Interviewer: The target is a helix-turn-helix protein from Nocardia, possibly a single domain of it.

Its sequence is: MTDDEPTTPATAVHHDQRRDVLTPARLVDKHGEYGQYGFTLGTLAYWRHIGYGPASFTLGRRVFYRRTDVEKWITEQEERTRRGGTAAA

The starting minibinder, 68 residues long, is: MTPFQRAFLAEVAEIRRAGPSSRGESIAANRGMLDRLRAHPLYGQFSDRDRAFLDDFAAAMDELDRAQ

Co-folded model of the target and the binder:
Amino acid sequence: MTDDEPTTPATAVHHDQRRDVLTPARLVDKHGEYGQYGFTLGTLAYWRHIGYGPASFTLGRRVFYRRTDVEKWITEQEERTRRGGTAAA
Amino acid sequence: MTPFQRAFLAEVAEIRRAGPSSRGESIAANRGMLDRLRAHPLYGQFSDRDRAFLDDFAAAMDELDRAQ
Repeated sequence: MTDDEPTTPATAVHHDQRRDVLTPARLVDKHGEYGQYGFTLGTLAYWRHIGYGPASFTLGRRVFYRRTDVEKWITEQEERTRRGGTAAA
Repeated sequence: MTPFQRAFLAEVAEIRRAGPSSRGESIAANRGMLDRLRAHPLYGQFSDRDRAFLDDFAAAMDELDRAQ
């Protein structure tokens, strides 16, 4: 029986669709988890308009993003612009 | 870059710099951007698609205000 890691519920957070969903307001919050990227309501709206940026969906007239789609899009931008990072291939 | 993209990027940079701290402040900042883009000296060179976007964005800002 190991006790090197007490059973901390940090990884026990239940998957909840509401916890995986972000609003444009959450994405643009300069103090929020995506603040470093400098998103604005205008930029996000324009990207949706032209079919660019993170995938989104609507419930009624409100726009939402799944966290996984936002993360996927950010990762794709990183890979698209990375240079010199693929020596293992 | 198109004239719209240049004007738009300048405006979003300004909003990022201002750092609106509430939903209401963000809506107000983006309405100001919309007004300035609609009055932009090069508005006649914006594409039909970009002008339609500005109209759609205005409607979206109105909806956000109503939702409180």

What is the site like?

Designer: It is mostly helical, centred on the target's T40 to H49, where nonpolar and polar side chains mix. All the structures and binding effects here are computed, and none is measured. Each variant is compared with the reference, the best design so far.

Interviewer: What does A60E do, in the binder's third helix?

Designer: It gives a large predicted gain. Alanine has no steady contact with the target, whereas the longer, negatively charged glutamate forms a salt bridge with the target's R48. This variant becomes the reference.

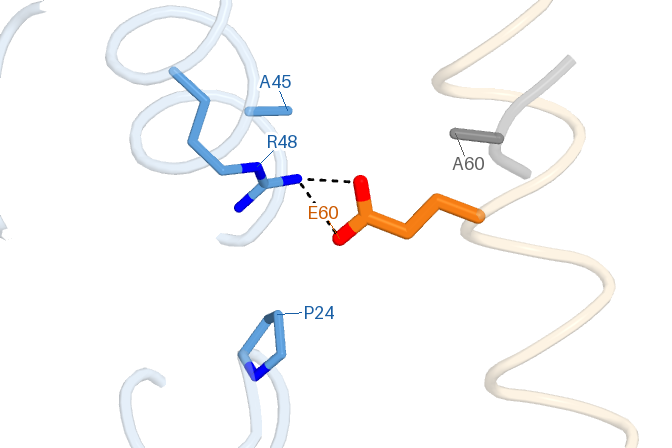
A60E near the target's P24, A45 and R48, with the old side chain gray, the new one orange and target residues blue. These views use one predicted model apiece and draw its polar contacts as dashes; the text follows the consensus of the predictions, so the two can differ.

Interviewer: And R16A, in the first helix?

Designer: The prediction hardly moves, so the reference stays. Arginine's hydrogen bonds to the target's T43 and G38 backbone go, as does binder N30's to the target's G42, and alanine only grazes target T40. A new salt bridge from binder E63 to target R62 may compensate.

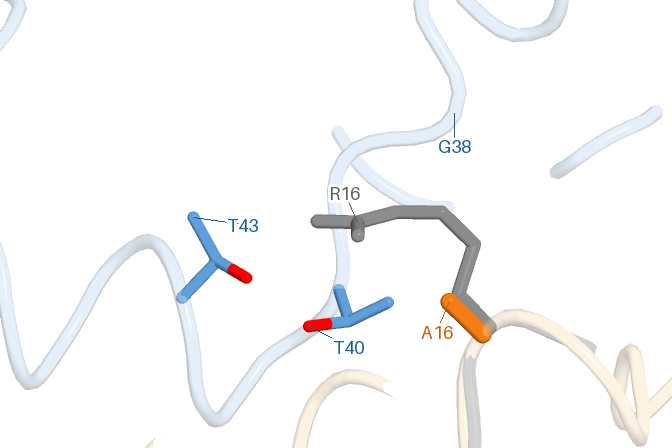
R16A beside the target's G38, T40 and T43.

Interviewer: What about N30E, in the second helix?

Designer: That variant is more likely to bind, by the model, and is carried forward. Asparagine hydrogen-bonds to the target's G42 backbone; glutamate bonds to the backbone of both L41 and G42 and rests against L41. A carboxylate suits exposed backbone amides, which may outweigh the contacts lost by binder Q5, L9 and V12.

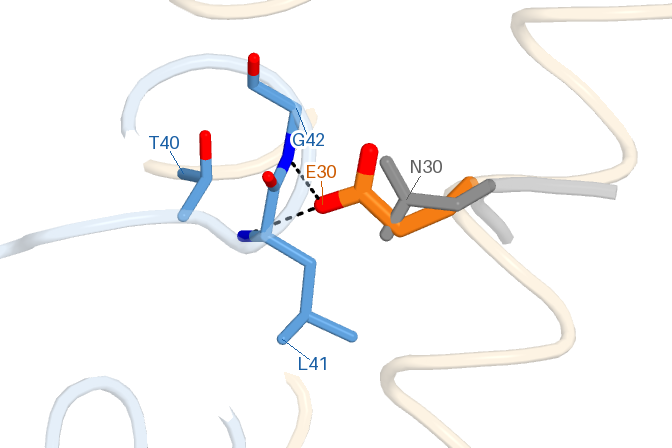
N30E with the target's T40, L41 and G42.

Interviewer: How does F8N fare, in the first helix?

Designer: It brings a large predicted loss. Phenylalanine lies against the target's G42 and Y46, while the small, polar asparagine scarcely reaches Y46. Glycine leaves room for a broad ring, and that fit probably matters.

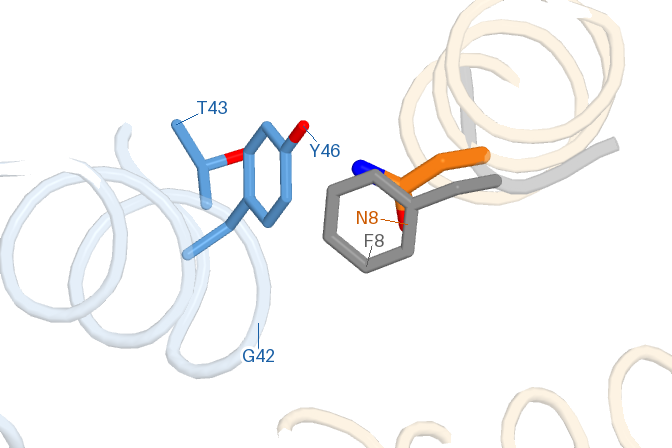
F8N facing the target's G42, T43 and Y46.

Interviewer: One turn along, what does V12D do?

Designer: Predicted binding is about the same, and the reference keeps valine. Valine only brushes the target's T40 and T43, whereas aspartate hydrogen-bonds to both, including T43's backbone. The cost of stripping water from a charge may cancel that benefit.

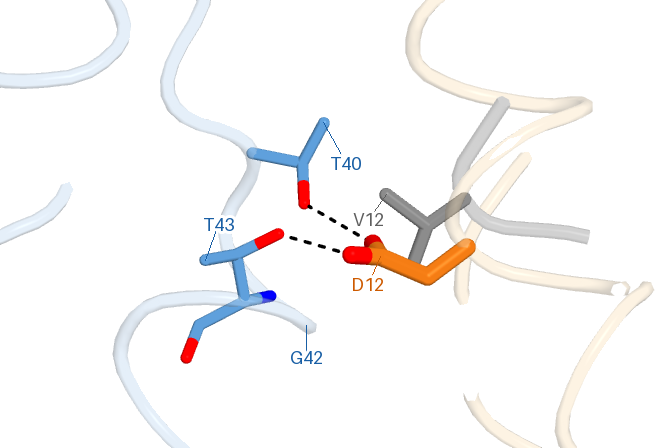
V12D near the target's T40, G42 and T43.

Interviewer: Suppose E30L in the second helix comes with F53L and A67E in the third?

Designer: The variant is far less likely to bind, by the model, and has no reliable placement on the target. Leucine's side chain cannot make binder E30's hydrogen bonds, and it lacks the ring that binder F53 sets against the target's A45, Y46 and H49. Binder A67 only skims target R62. No single swap can be blamed.

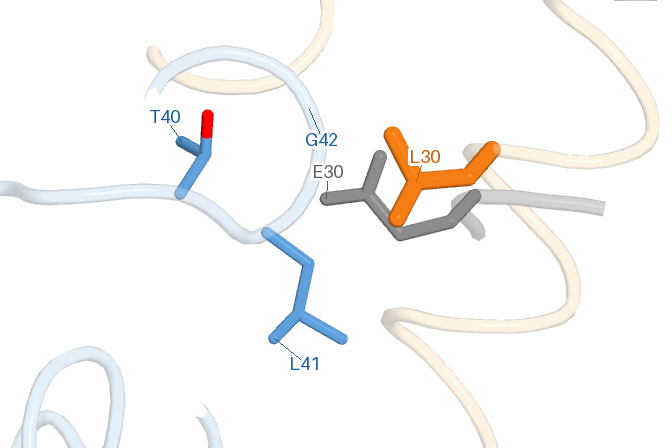
E30L with the target's T40, L41 and G42.

Interviewer: What happens with I27V, in the second helix?

Designer: The model sees no real change, and the swap is left out. Both side chains merely graze the target's L41, so trimming one carbon probably costs little.

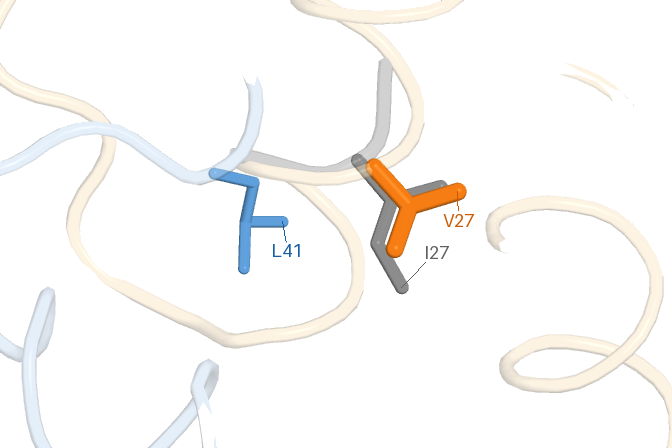
I27V beside the target's L41.

Interviewer: And E60V, E63Y and L64F together, all in the third helix?

Designer: The predicted loss is large, and the binder's position becomes uncertain. In the reference, E60 pairs with the target's R48, E63 lies along its R61 and R62, and L64 meets its L41. Losing the salt bridge is a plausible cause, given A60E, but the new rings might also crowd the interface.

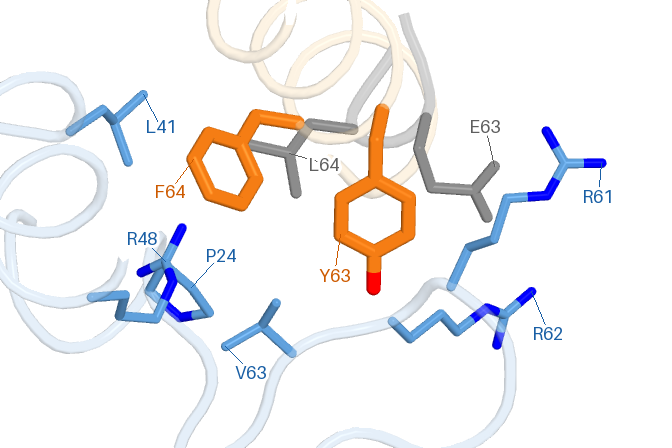
E63Y and L64F among the target's P24, L41, R48, R61, R62 and V63.

Interviewer: What about S21W, in the loop after the first helix?

Designer: By the model, binding becomes far less likely. Serine sits against the target's K30, tryptophan hardly meets it, and binder G19 loses its backbone hydrogen bond to that lysine. The bulky ring may push the loop out of position.

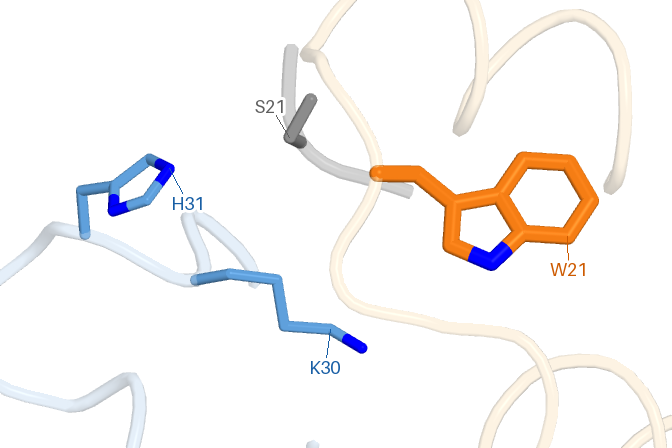
S21W near the target's K30 and H31.

Interviewer: How does F53Q do, in the third helix?

Designer: This swap alone causes a large predicted loss. Phenylalanine covers the target's A45, Y46 and H49, and with glutamine the model finds no dependable arrangement of the complex. A flexible polar side chain seems a poor substitute on that aromatic patch.

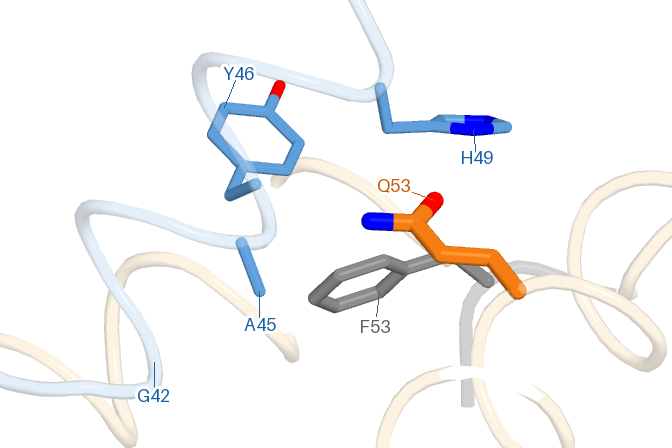
F53Q facing the target's G42, A45, Y46 and H49.

Interviewer: What if V12D and R16A are combined with R23I, in the second helix?

Designer: Together they give a predicted gain, and all three enter the reference. Aspartate again hydrogen-bonds to the target's T40 and T43, while alanine gives up arginine's bond to target G38. Isoleucine settles against the target's nonpolar A25, which arginine hardly reaches, and binder D50 gains a hydrogen bond to target H49. V12D and R16A are each neutral alone, but R23I is never isolated, so the gain could come from it or from the combination.

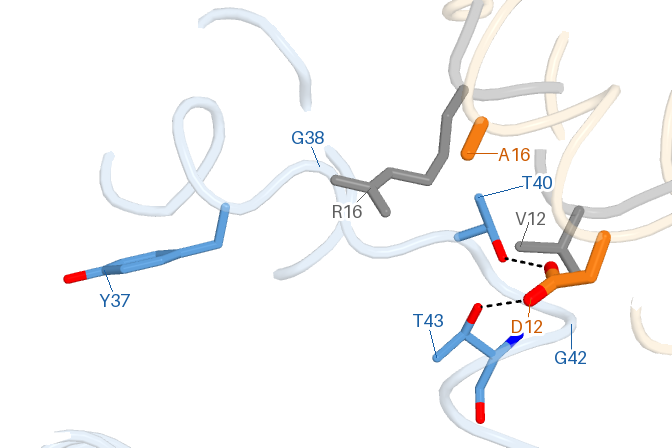
V12D and R16A with the target's Y37, G38, T40, G42 and T43.

Interviewer: What does reversing the charge with D12K do?

Designer: The binder is less likely to bind, by the model. Lysine leans on the target's G42 and T43 but makes none of aspartate's hydrogen bonds, and binder G19 and D50 lose theirs too. Since valine also lacks those bonds yet matches aspartate, lysine's length or positive charge may be the trouble.

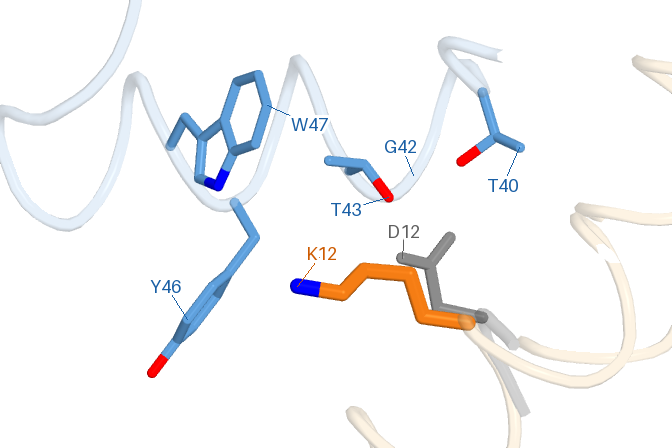
D12K among the target's T40, G42, T43, Y46 and W47.

Interviewer: And shortening the second helix's glutamate with E30D?

Designer: The prediction stays level, and glutamate remains. Aspartate loses the backbone bonds to the target's L41 and G42, only brushing them. Binder D12 gains contact with target G42, while binder I15 leaves target T40. The contacts don't explain why this costs so little.

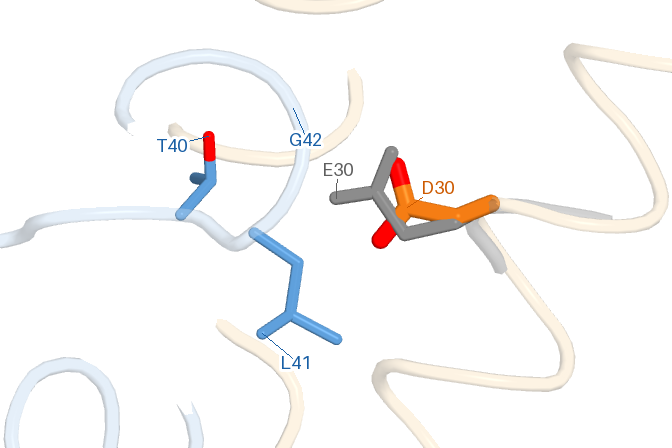
E30D beside the target's T40, L41 and G42.

Interviewer: What about F8I in the first helix, with F53Q and E63W in the third?

Designer: A large predicted loss follows, with no trustworthy placement of the binder. The swaps remove rings that meet the target's Y46, along with the charge that pairs with its R61 and R62. F53Q is damaging alone and could be enough, so the other swaps' effects are unclear.

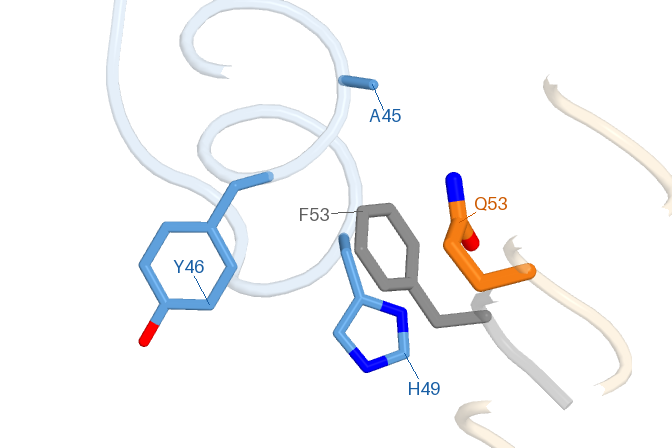
F53Q with the target's A45, Y46 and H49.

Interviewer: How does F4W fare, early in the first helix?

Designer: It comes out as a predicted loss. Phenylalanine rests on the target's Y46, but tryptophan finds no lasting contact. Binder Q5 moves against that tyrosine, while binder I15 and R49 lose contacts, suggesting that the larger ring shifts the fit.

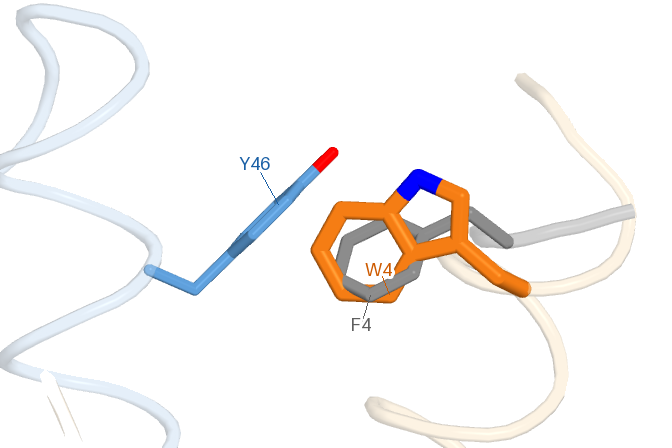
F4W next to the target's Y46.

Interviewer: And D50T, in the third helix?

Designer: Binding is about as likely as before, by the model, so the reference stands. Threonine drops aspartate's hydrogen bond to the target's H49 and makes no steady contact, so that bond appears dispensable.

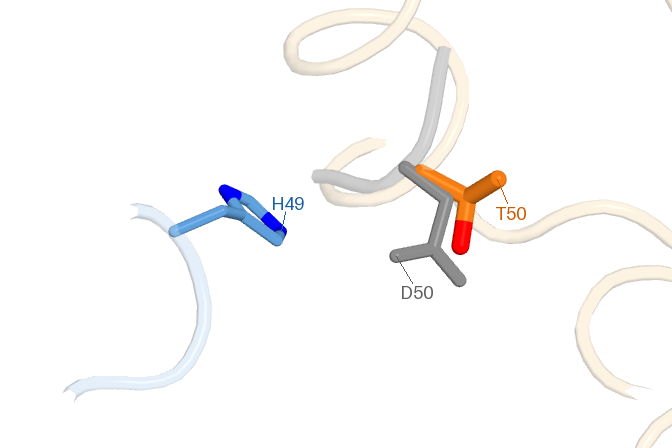
D50T near the target's H49.

Interviewer: Which design ranks highest overall?

Designer: The one carrying V12D, R16A, R23I, N30E and A60E. By the model, it is far more likely to bind than the start, and its interface is predicted with confidence.

Its sequence is: MTPFQRAFLAEDAEIARAGPSSIGESIAAERGMLDRLRAHPLYGQFSDRDRAFLDDFAAEMDELDRAQ

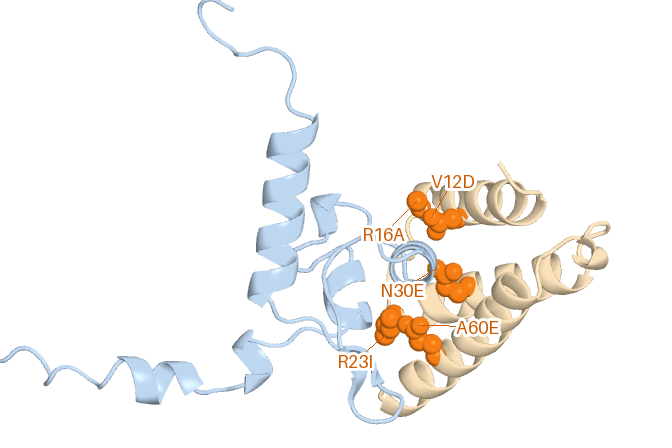
The whole final complex, with the target pale blue, the binder pale orange and side chains that differ from the start as orange spheres.

Interviewer: So what does this target want from a binder?

Designer: The predictions favor a nonpolar core with acidic side chains around it. Phenylalanines at binder positions 4, 8 and 53 gather around the target's Y46, with the strongest evidence for 8 and 53. Binder F57, never varied, covers the target's L41, G42 and A45.

Around that core, they favor glutamate at binder position 60 to pair with the target's R48, and either acid at 30, facing the target's L41 and G42. Aspartate at 12, alanine at 16 and isoleucine at 23 are favored as a set. Binder E63 pairs with the target's R61 and R62, though no variant isolates its worth.

They disfavor polar replacements for the rings at binder positions 8 and 53, lysine at 12, and tryptophan at 4 or in the loop at 21.